Redesigning a nanobody against a Microcystis specificity determinant

The target was the specificity determinant for HsdM and HsdR from Microcystis.

Target sequence: MPLPSQLTALVERIDRELDRLESDGREAIKIGTDLLNRFPDNFTLIQLMAFVNTSLFYADRARNQIRERVESVDRSEPTPANLQEAGEDISIELGRILETRIRVTQVKNRLEGLR

Starting nanobody, numbered sequentially along its chain: QVQLQESGGGLVQAGGSLRLSCTTSGFTESIPLISWFRQAPGEEREFVGAIMIYDGTTYYADSVKGRFTISRDNAKNTFYLQMNSLKTEDTAVYYCAAESEDPGGGREKTYWGQGTQVTVSS

Co-folded model of the target and the binder:
Amino acid sequence: MPLPSQLTALVERIDRELDRLESDGREAIKIGTDLLNRFPDNFTLIQLMAFVNTSLFYADRARNQIRERVESVDRSEPTPANLQEAGEDISIELGRILETRIRVTQVKNRLEGLR
Amino acid sequence: QVQLQESGGGLVQAGGSLRLSCTTSGFTESIPLISWFRQAPGEEREFVGAIMIYDGTTYYADSVKGRFTISRDNAKNTFYLQMNSLKTEDTAVYYCAAESEDPGGGREKTYWGQGTQVTVSS
Repeated sequence: MPLPSQLTALVERIDRELDRLESDGREAIKIGTDLLNRFPDNFTLIQLMAFVNTSLFYADRARNQIRERVESVDRSEPTPANLQEAGEDISIELGRILETRIRVTQVKNRLEGLR
Repeated sequence: QVQLQESGGGLVQAGGSLRLSCTTSGFTESIPLISWFRQAPGEEREFVGAIMIYDGTTYYADSVKGRFTISRDNAKNTFYLQMNSLKTEDTAVYYCAAESEDPGGGREKTYWGQGTQVTVSS
């Protein structure tokens, strides 16, 4: 039985947000590395780099967690209650992902401004 | 609840070596960065070096590059600052610090240890 379209839409949005997070994060690392080659003692740059690095590891874990949550529903015979619970769990994680992506994008923009 | 404790400081002759330790405890959140700073009397704290927790990348101030090395215990609760070819200018109180994972998000915080004195005599 295919998953409900509303659950599928949440997962697709999460995938897009994680892709954006990873893209912005990788770009931030490139910019930050170049800046640190020129300003190696700048602790603020090191802090920003550490945040982006941590956010990228979070994104990897979040993608796996969502995959596992979806697979657990797909394996069982879903009831309306089980589907609602999965949707709530995934929606909570989407909120955390959005917050992290926004912060990573802000760090990328800040690093771009320091070039 | 978050605690950092430095140890290993002492008196050493110029050209000598010391190994500082930073033991971490009480963290309930992810810690992306462990750093070392030093402060000589009458001066501001000066960045010495840092290690990123997740990939082990290290950074060093130019004044210590090539002489100091940051490393991590396999148990991952202790970080070291190996100080070689010490100079009288390295005399300072050395601090380790942990950075929270949420810089710029309104909840960022730096946690400091109490410091350990390093004195380099000529």

All structures and binding effects described here were predicted by computation, and none was measured experimentally.

Round 1. G105->Y in CDR3 scored about level with the starting design, which remained the baseline. The glycine had only grazed target R103, and the tyrosine brushed target R96, E99 and R103 without settling against any of them. Extra reach alone apparently added little.

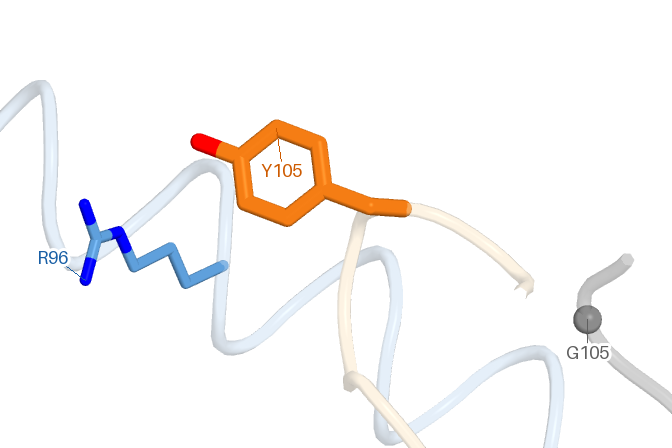
G105->Y near target R96, with the old binder laid onto the new pose, the old side chain gray, the new one orange and the target blue. Dashes in these pictures mark polar contacts in a single prediction; the description keeps to bonds found in a majority of the models.

Round 2. A50->V in CDR2 scored far below the baseline. The binder's alanine had made glancing contact with target I46, whereas the valine variant could not be placed reliably on the target. There may be no room for a branched side chain here, but no new contacts were available to confirm that.

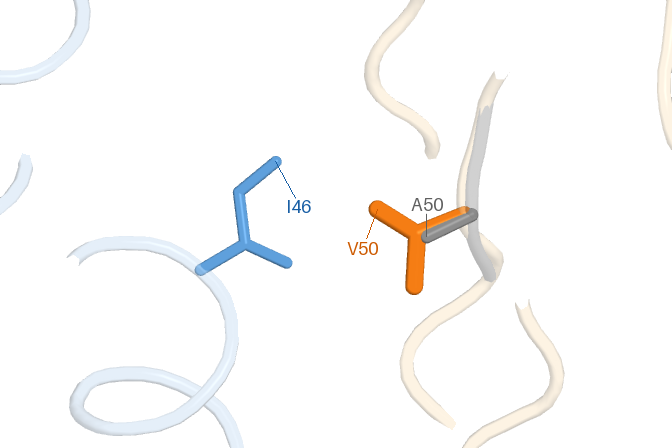
Binder A50->V beside target I46, with the variant laid onto the earlier pose.

Round 3. E101->F in CDR3 was predicted to bind more tightly and became the baseline. The glutamate had skimmed target F51 and T54, while the phenylalanine lay against target A50 and F51, a nonpolar patch that probably suits a ring better than a charge. Binder P103 also gained contact with target T54, S55 and Y58. Together these gains seem to have outweighed losses that included the hydrogen bonds to target N53 and D41.

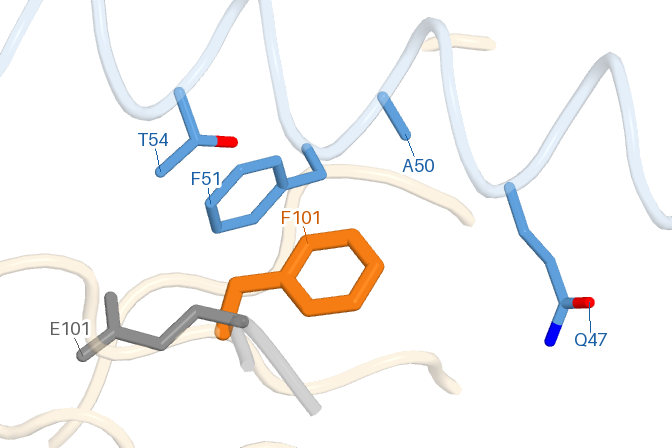
E101->F with target Q47, A50, F51 and T54.

Round 4. Y59->W in CDR2 made a poorer predicted binder. The tryptophan kept the tyrosine's contacts with target L36 and I46 and added P40, including a hydrogen bond to its backbone. However, the nanobody shifted, and its L33 came away from target F43, I46 and Q47. Losing that packing probably cost more than was gained, even with a new salt bridge from binder E29 to target R61.

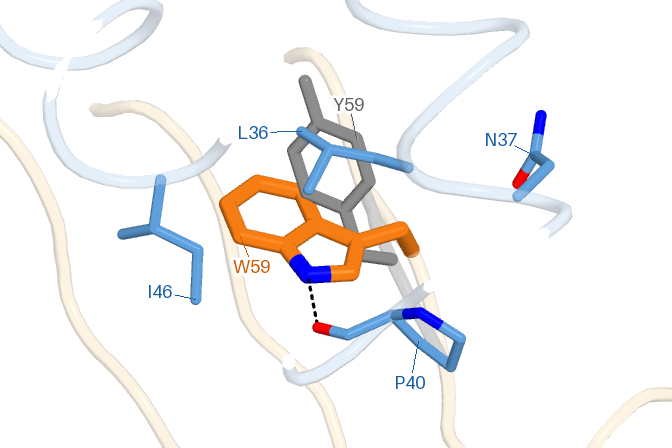
Y59->W with target L36, N37, P40 and I46, the old binder laid onto the new pose.

Round 5. F101->V + P103->Y + R107->S + E108->S, all in CDR3, scored below the baseline. The valine held target F51 but lost A50. The tyrosine hydrogen-bonded to the backbone of target T54, but lacked the proline's contacts with S55 and T100. Neither serine engaged the target consistently, so the salt bridge from binder E108 to target R103 disappeared. Any of these losses could have contributed.

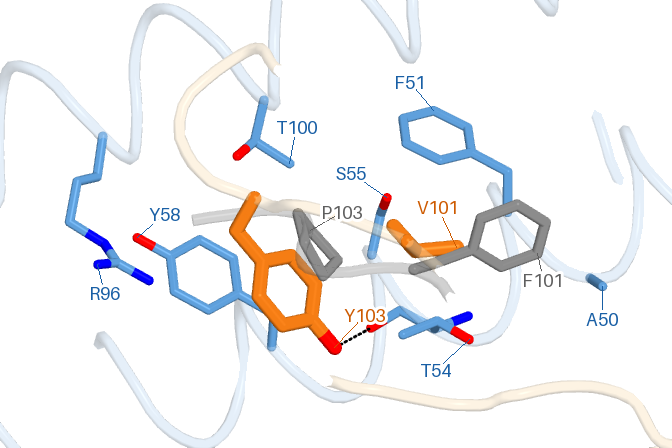
P103->Y and F101->V among target A50, F51, T54, S55 and Y58.

Round 6. With F101->Q, the nanobody was predicted to bind more weakly. Glutamine still met target F51 and hydrogen-bonded to its backbone, but gave up target A50. A polar bond was apparently a poor exchange for the broad nonpolar face of the ring.

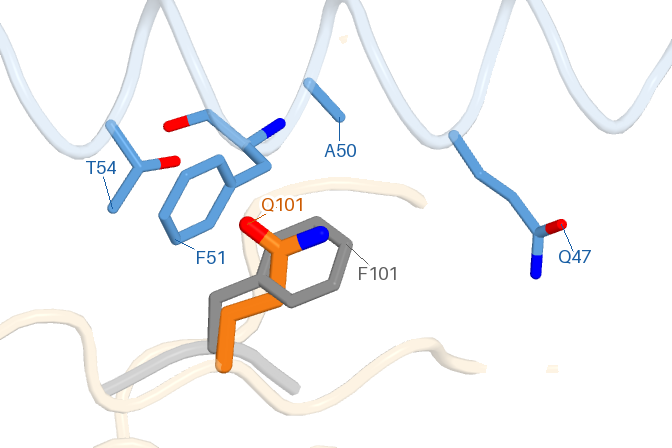
F101->Q with target Q47, A50, F51 and T54.

Round 7. P32->S in CDR1 scored far above the baseline and was carried forward alongside F101. The proline had contacted target A50, and the serine reached T54 as well. Binder M52 regained target N53, and F101 traded target A50 for T54 and S55, although some packing against target F43 and Q47 was lost. Removing the rigid proline may have let the neighbouring loops settle better along the helix, since the serine's own gain looks modest for so large an effect.

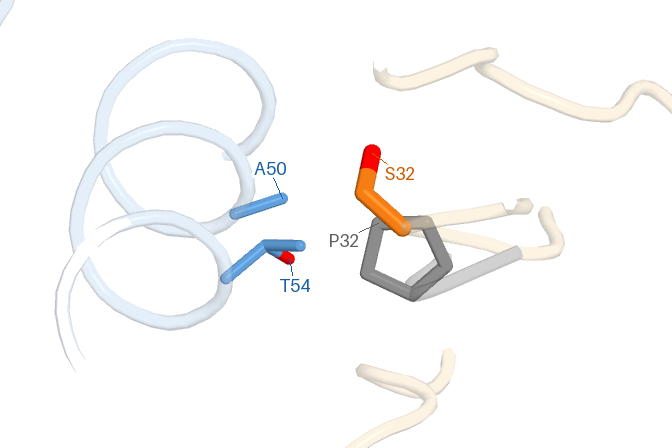
P32->S beside target A50 and T54.

Round 8. F101->L gave a poorer predicted binder. The phenylalanine by now spanned target F51, T54, S55 and Y58, and leucine retained only F51. Binder S32 also lost target T54, and binder M52 lost target N53. Hydrophobicity alone therefore seemed insufficient without the ring's size and flat shape.

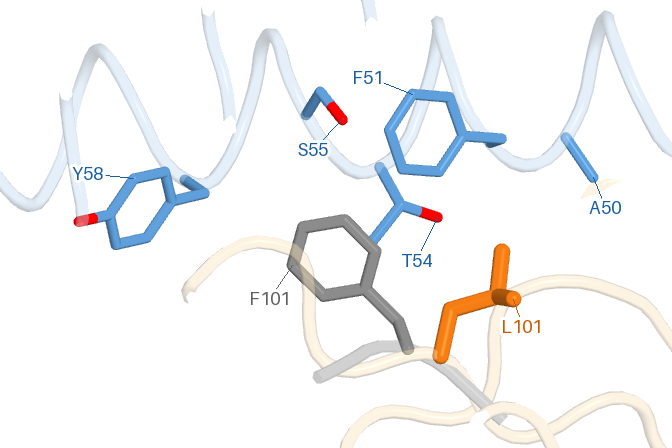
F101->L with target A50, F51, T54, S55 and Y58.

Round 9. P103->W in CDR3 scored below the baseline. Where the proline had rested on target Y58, the tryptophan covered T54, S55, Y58 and T100. Meanwhile binder F101 lost target T54, S55 and Y58, which suggests that the two rings competed for one surface.

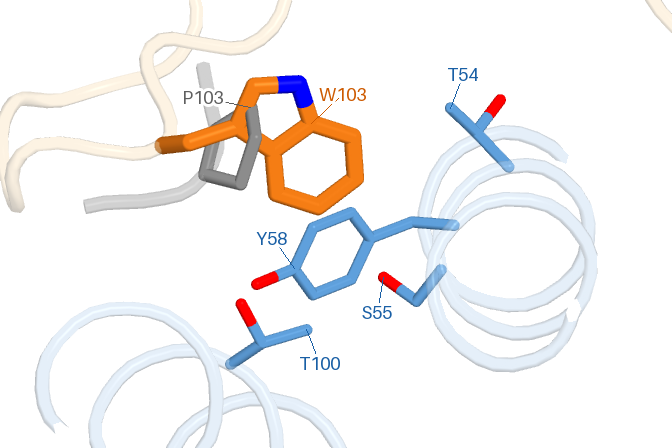
P103->W with target T54, S55, Y58 and T100.

Round 10. Y54->W in CDR2 left predicted binding essentially unchanged and was not kept. Both rings lay against target T54 and F57, so this site appeared to accept either aromatic. Elsewhere, binder G104 gained a backbone hydrogen bond to target E99, while binder E108 lost contact with target F51.

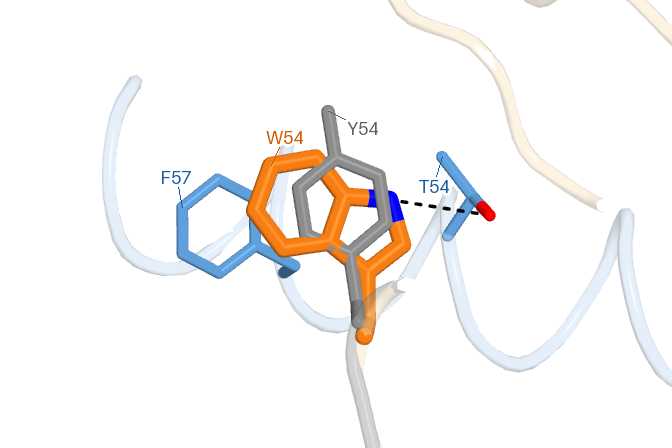
Y54->W beside target T54 and F57.

Round 11. L33->R + A50->N + G105->N + T110->L was predicted to bind far more weakly, and no dependable complex emerged. In the baseline, binder L33 had sat against target F43, I46 and A50, and the G105 backbone had bonded to target E99; the other two positions made only faint contact. Putting arginine into that hydrophobic patch is a plausible cause, but binder position 50 had already proved sensitive, and the effects could not be separated.

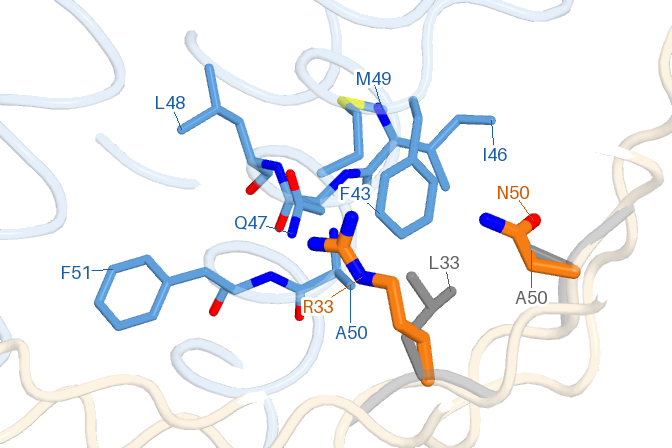
Binder L33->R and A50->N, laid onto the earlier pose, near target F43, I46, Q47 and A50.

Round 12. E99->Y in the binder's CDR3 scored below the baseline. The glutamate had hydrogen-bonded to target Q47; the tyrosine leaned on target Q47 and A50 without that bond. Binder S32 gained a hydrogen bond to target T54, but some packing against target N53, T54 and S55 was lost. The glutamine's amide probably pairs better with a carboxylate than with a bulky ring.

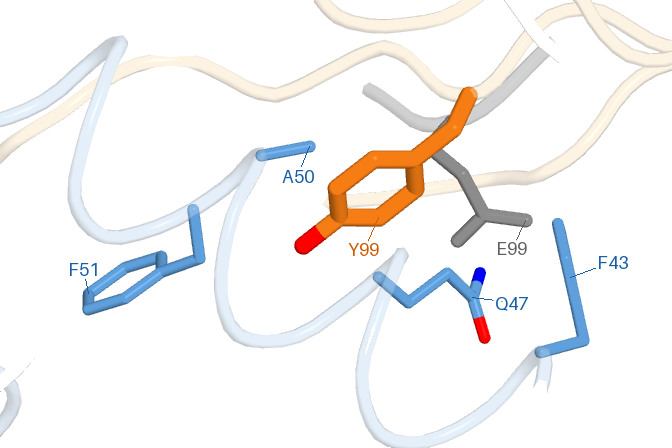
Binder E99->Y with target F43, Q47, A50 and F51.

Round 13. M52->F + Y59->I + F101->T + E108->L produced a far poorer predicted binder. F52 exchanged target A50 for L36, I59 lost target I46, and T101 kept only target T54. L108 found target A50, F51 and T54 but could not form the salt bridge to R103. The nanobody moved, making new contacts through Y54 while its L33 and S35 left target F43. Disengaging from that hydrophobic patch probably mattered, though no single substitution could be blamed.

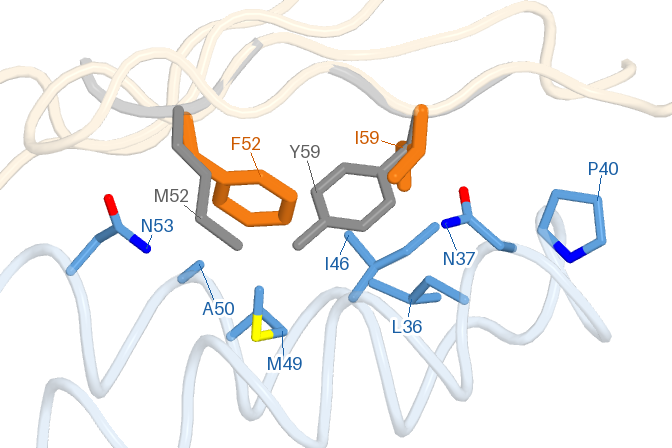
M52->F and Y59->I near target L36, I46, M49 and N53, the old binder laid onto the new pose.

Round 14. S32->H + M52->S + G104->N + E108->Y scored far below the baseline, with no trustworthy placement on the target. Binder S32 and M52 had together covered target M49, A50, N53 and T54, E108 had paired with target R103, and G104 had been peripheral. Crowding at position 32, lost packing at 52 and lost charge at 108 are all possible explanations.

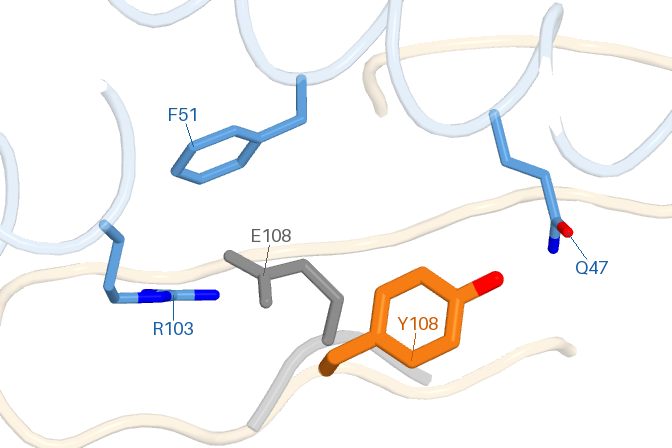
E108->Y, laid onto the earlier pose, with target Q47, F51 and R103.

Round 15. Y54->M + Y59->L + E99->D + F101->E was predicted to bind far more weakly. Its binding geometry was too uncertain to interpret. The substitutions shortened the acid facing target Q47 and removed the rings that had covered target F57, L36 and F51 and their neighbours. Losing so much aromatic surface is a likely cause, consistent with the earlier preference for phenylalanine over glutamate at position 101.

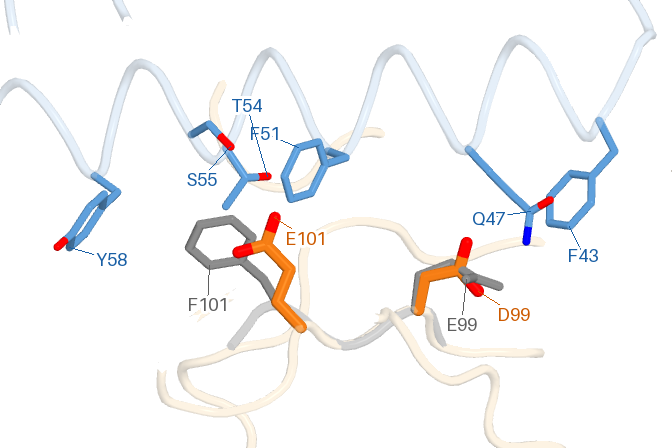
Binder F101->E and E99->D, laid onto the earlier pose, near target Q47, F51, T54 and Y58.

Round 16. S30->L + M52->I + E99->D + E108->D scored above the baseline and was kept. Binder S30 in CDR1 had made no lasting contact, whereas leucine reached target T54 and F57. I52 preserved the methionine's contacts with target M49, A50 and N53. The shorter acids shed some packing but kept the hydrogen bond to target Q47 and the salt bridge to target R103, and binder L33 regained target Q47. The leucine's added surface may have helped, but its contribution was not isolated.

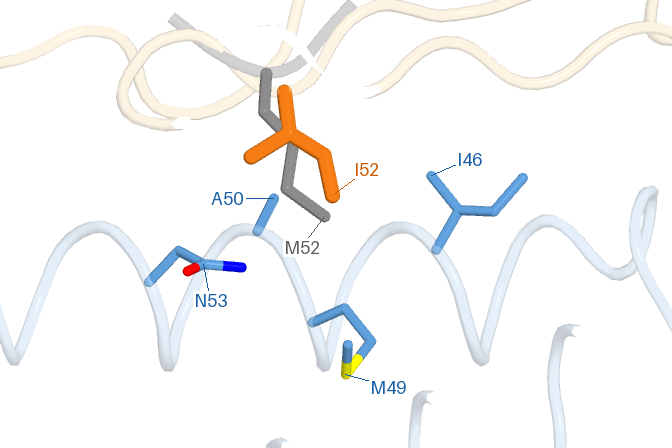
M52->I with target I46, M49, A50 and N53.

The best design carried S30->L + P32->S + M52->I + E99->D + E101->F + E108->D. It scored far above the starting nanobody, and its interface was modelled with confidence.

Final sequence: QVQLQESGGGLVQAGGSLRLSCTTSGFTELISLISWFRQAPGEEREFVGAIIIYDGTTYYADSVKGRFTISRDNAKNTFYLQMNSLKTEDTAVYYCAADSFDPGGGRDKTYWGQGTQVTVSS

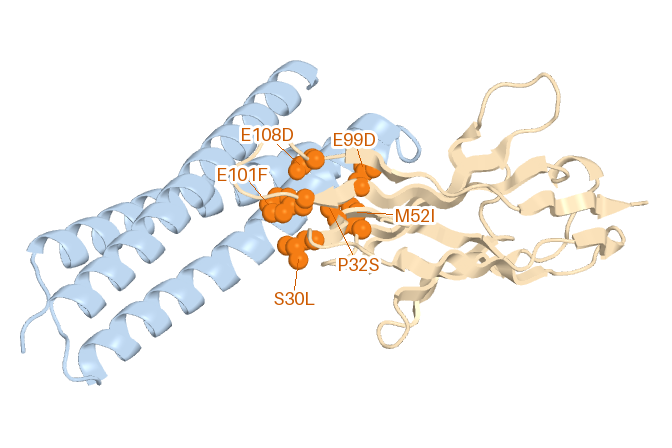
The final complex, with the target pale blue, the binder pale orange and side chains that differ from the start as orange spheres.

The predictions favor a binder that covers the target's helical face from F43 to Y58 with well-fitted, mostly nonpolar side chains. At one end, binder L33, S35, F37, F47 and Y59 gather around target F43 and I46. In the middle, serine is preferred to proline at binder position 32, and methionine or isoleucine fits at 52. At the other end, binder F101 spreads from target F51 to Y58, while L30 and an aromatic at 54 meet target T54 and F57. Binder acids at 55, 99 and 108 supply polar partners for target N53, Q47 and R103, respectively.

The predictions argue against replacing the binder's F101 with a smaller or polar residue, or placing valine at 50, tyrosine at 99, or tryptophan at 59 or 103. A charge at 33 and loss of the acid at 108 also look risky, although both were tried only in combinations. Above all, they favor preserving the existing fit, since larger side chains repeatedly gained contacts at their neighbours' expense and scored lower.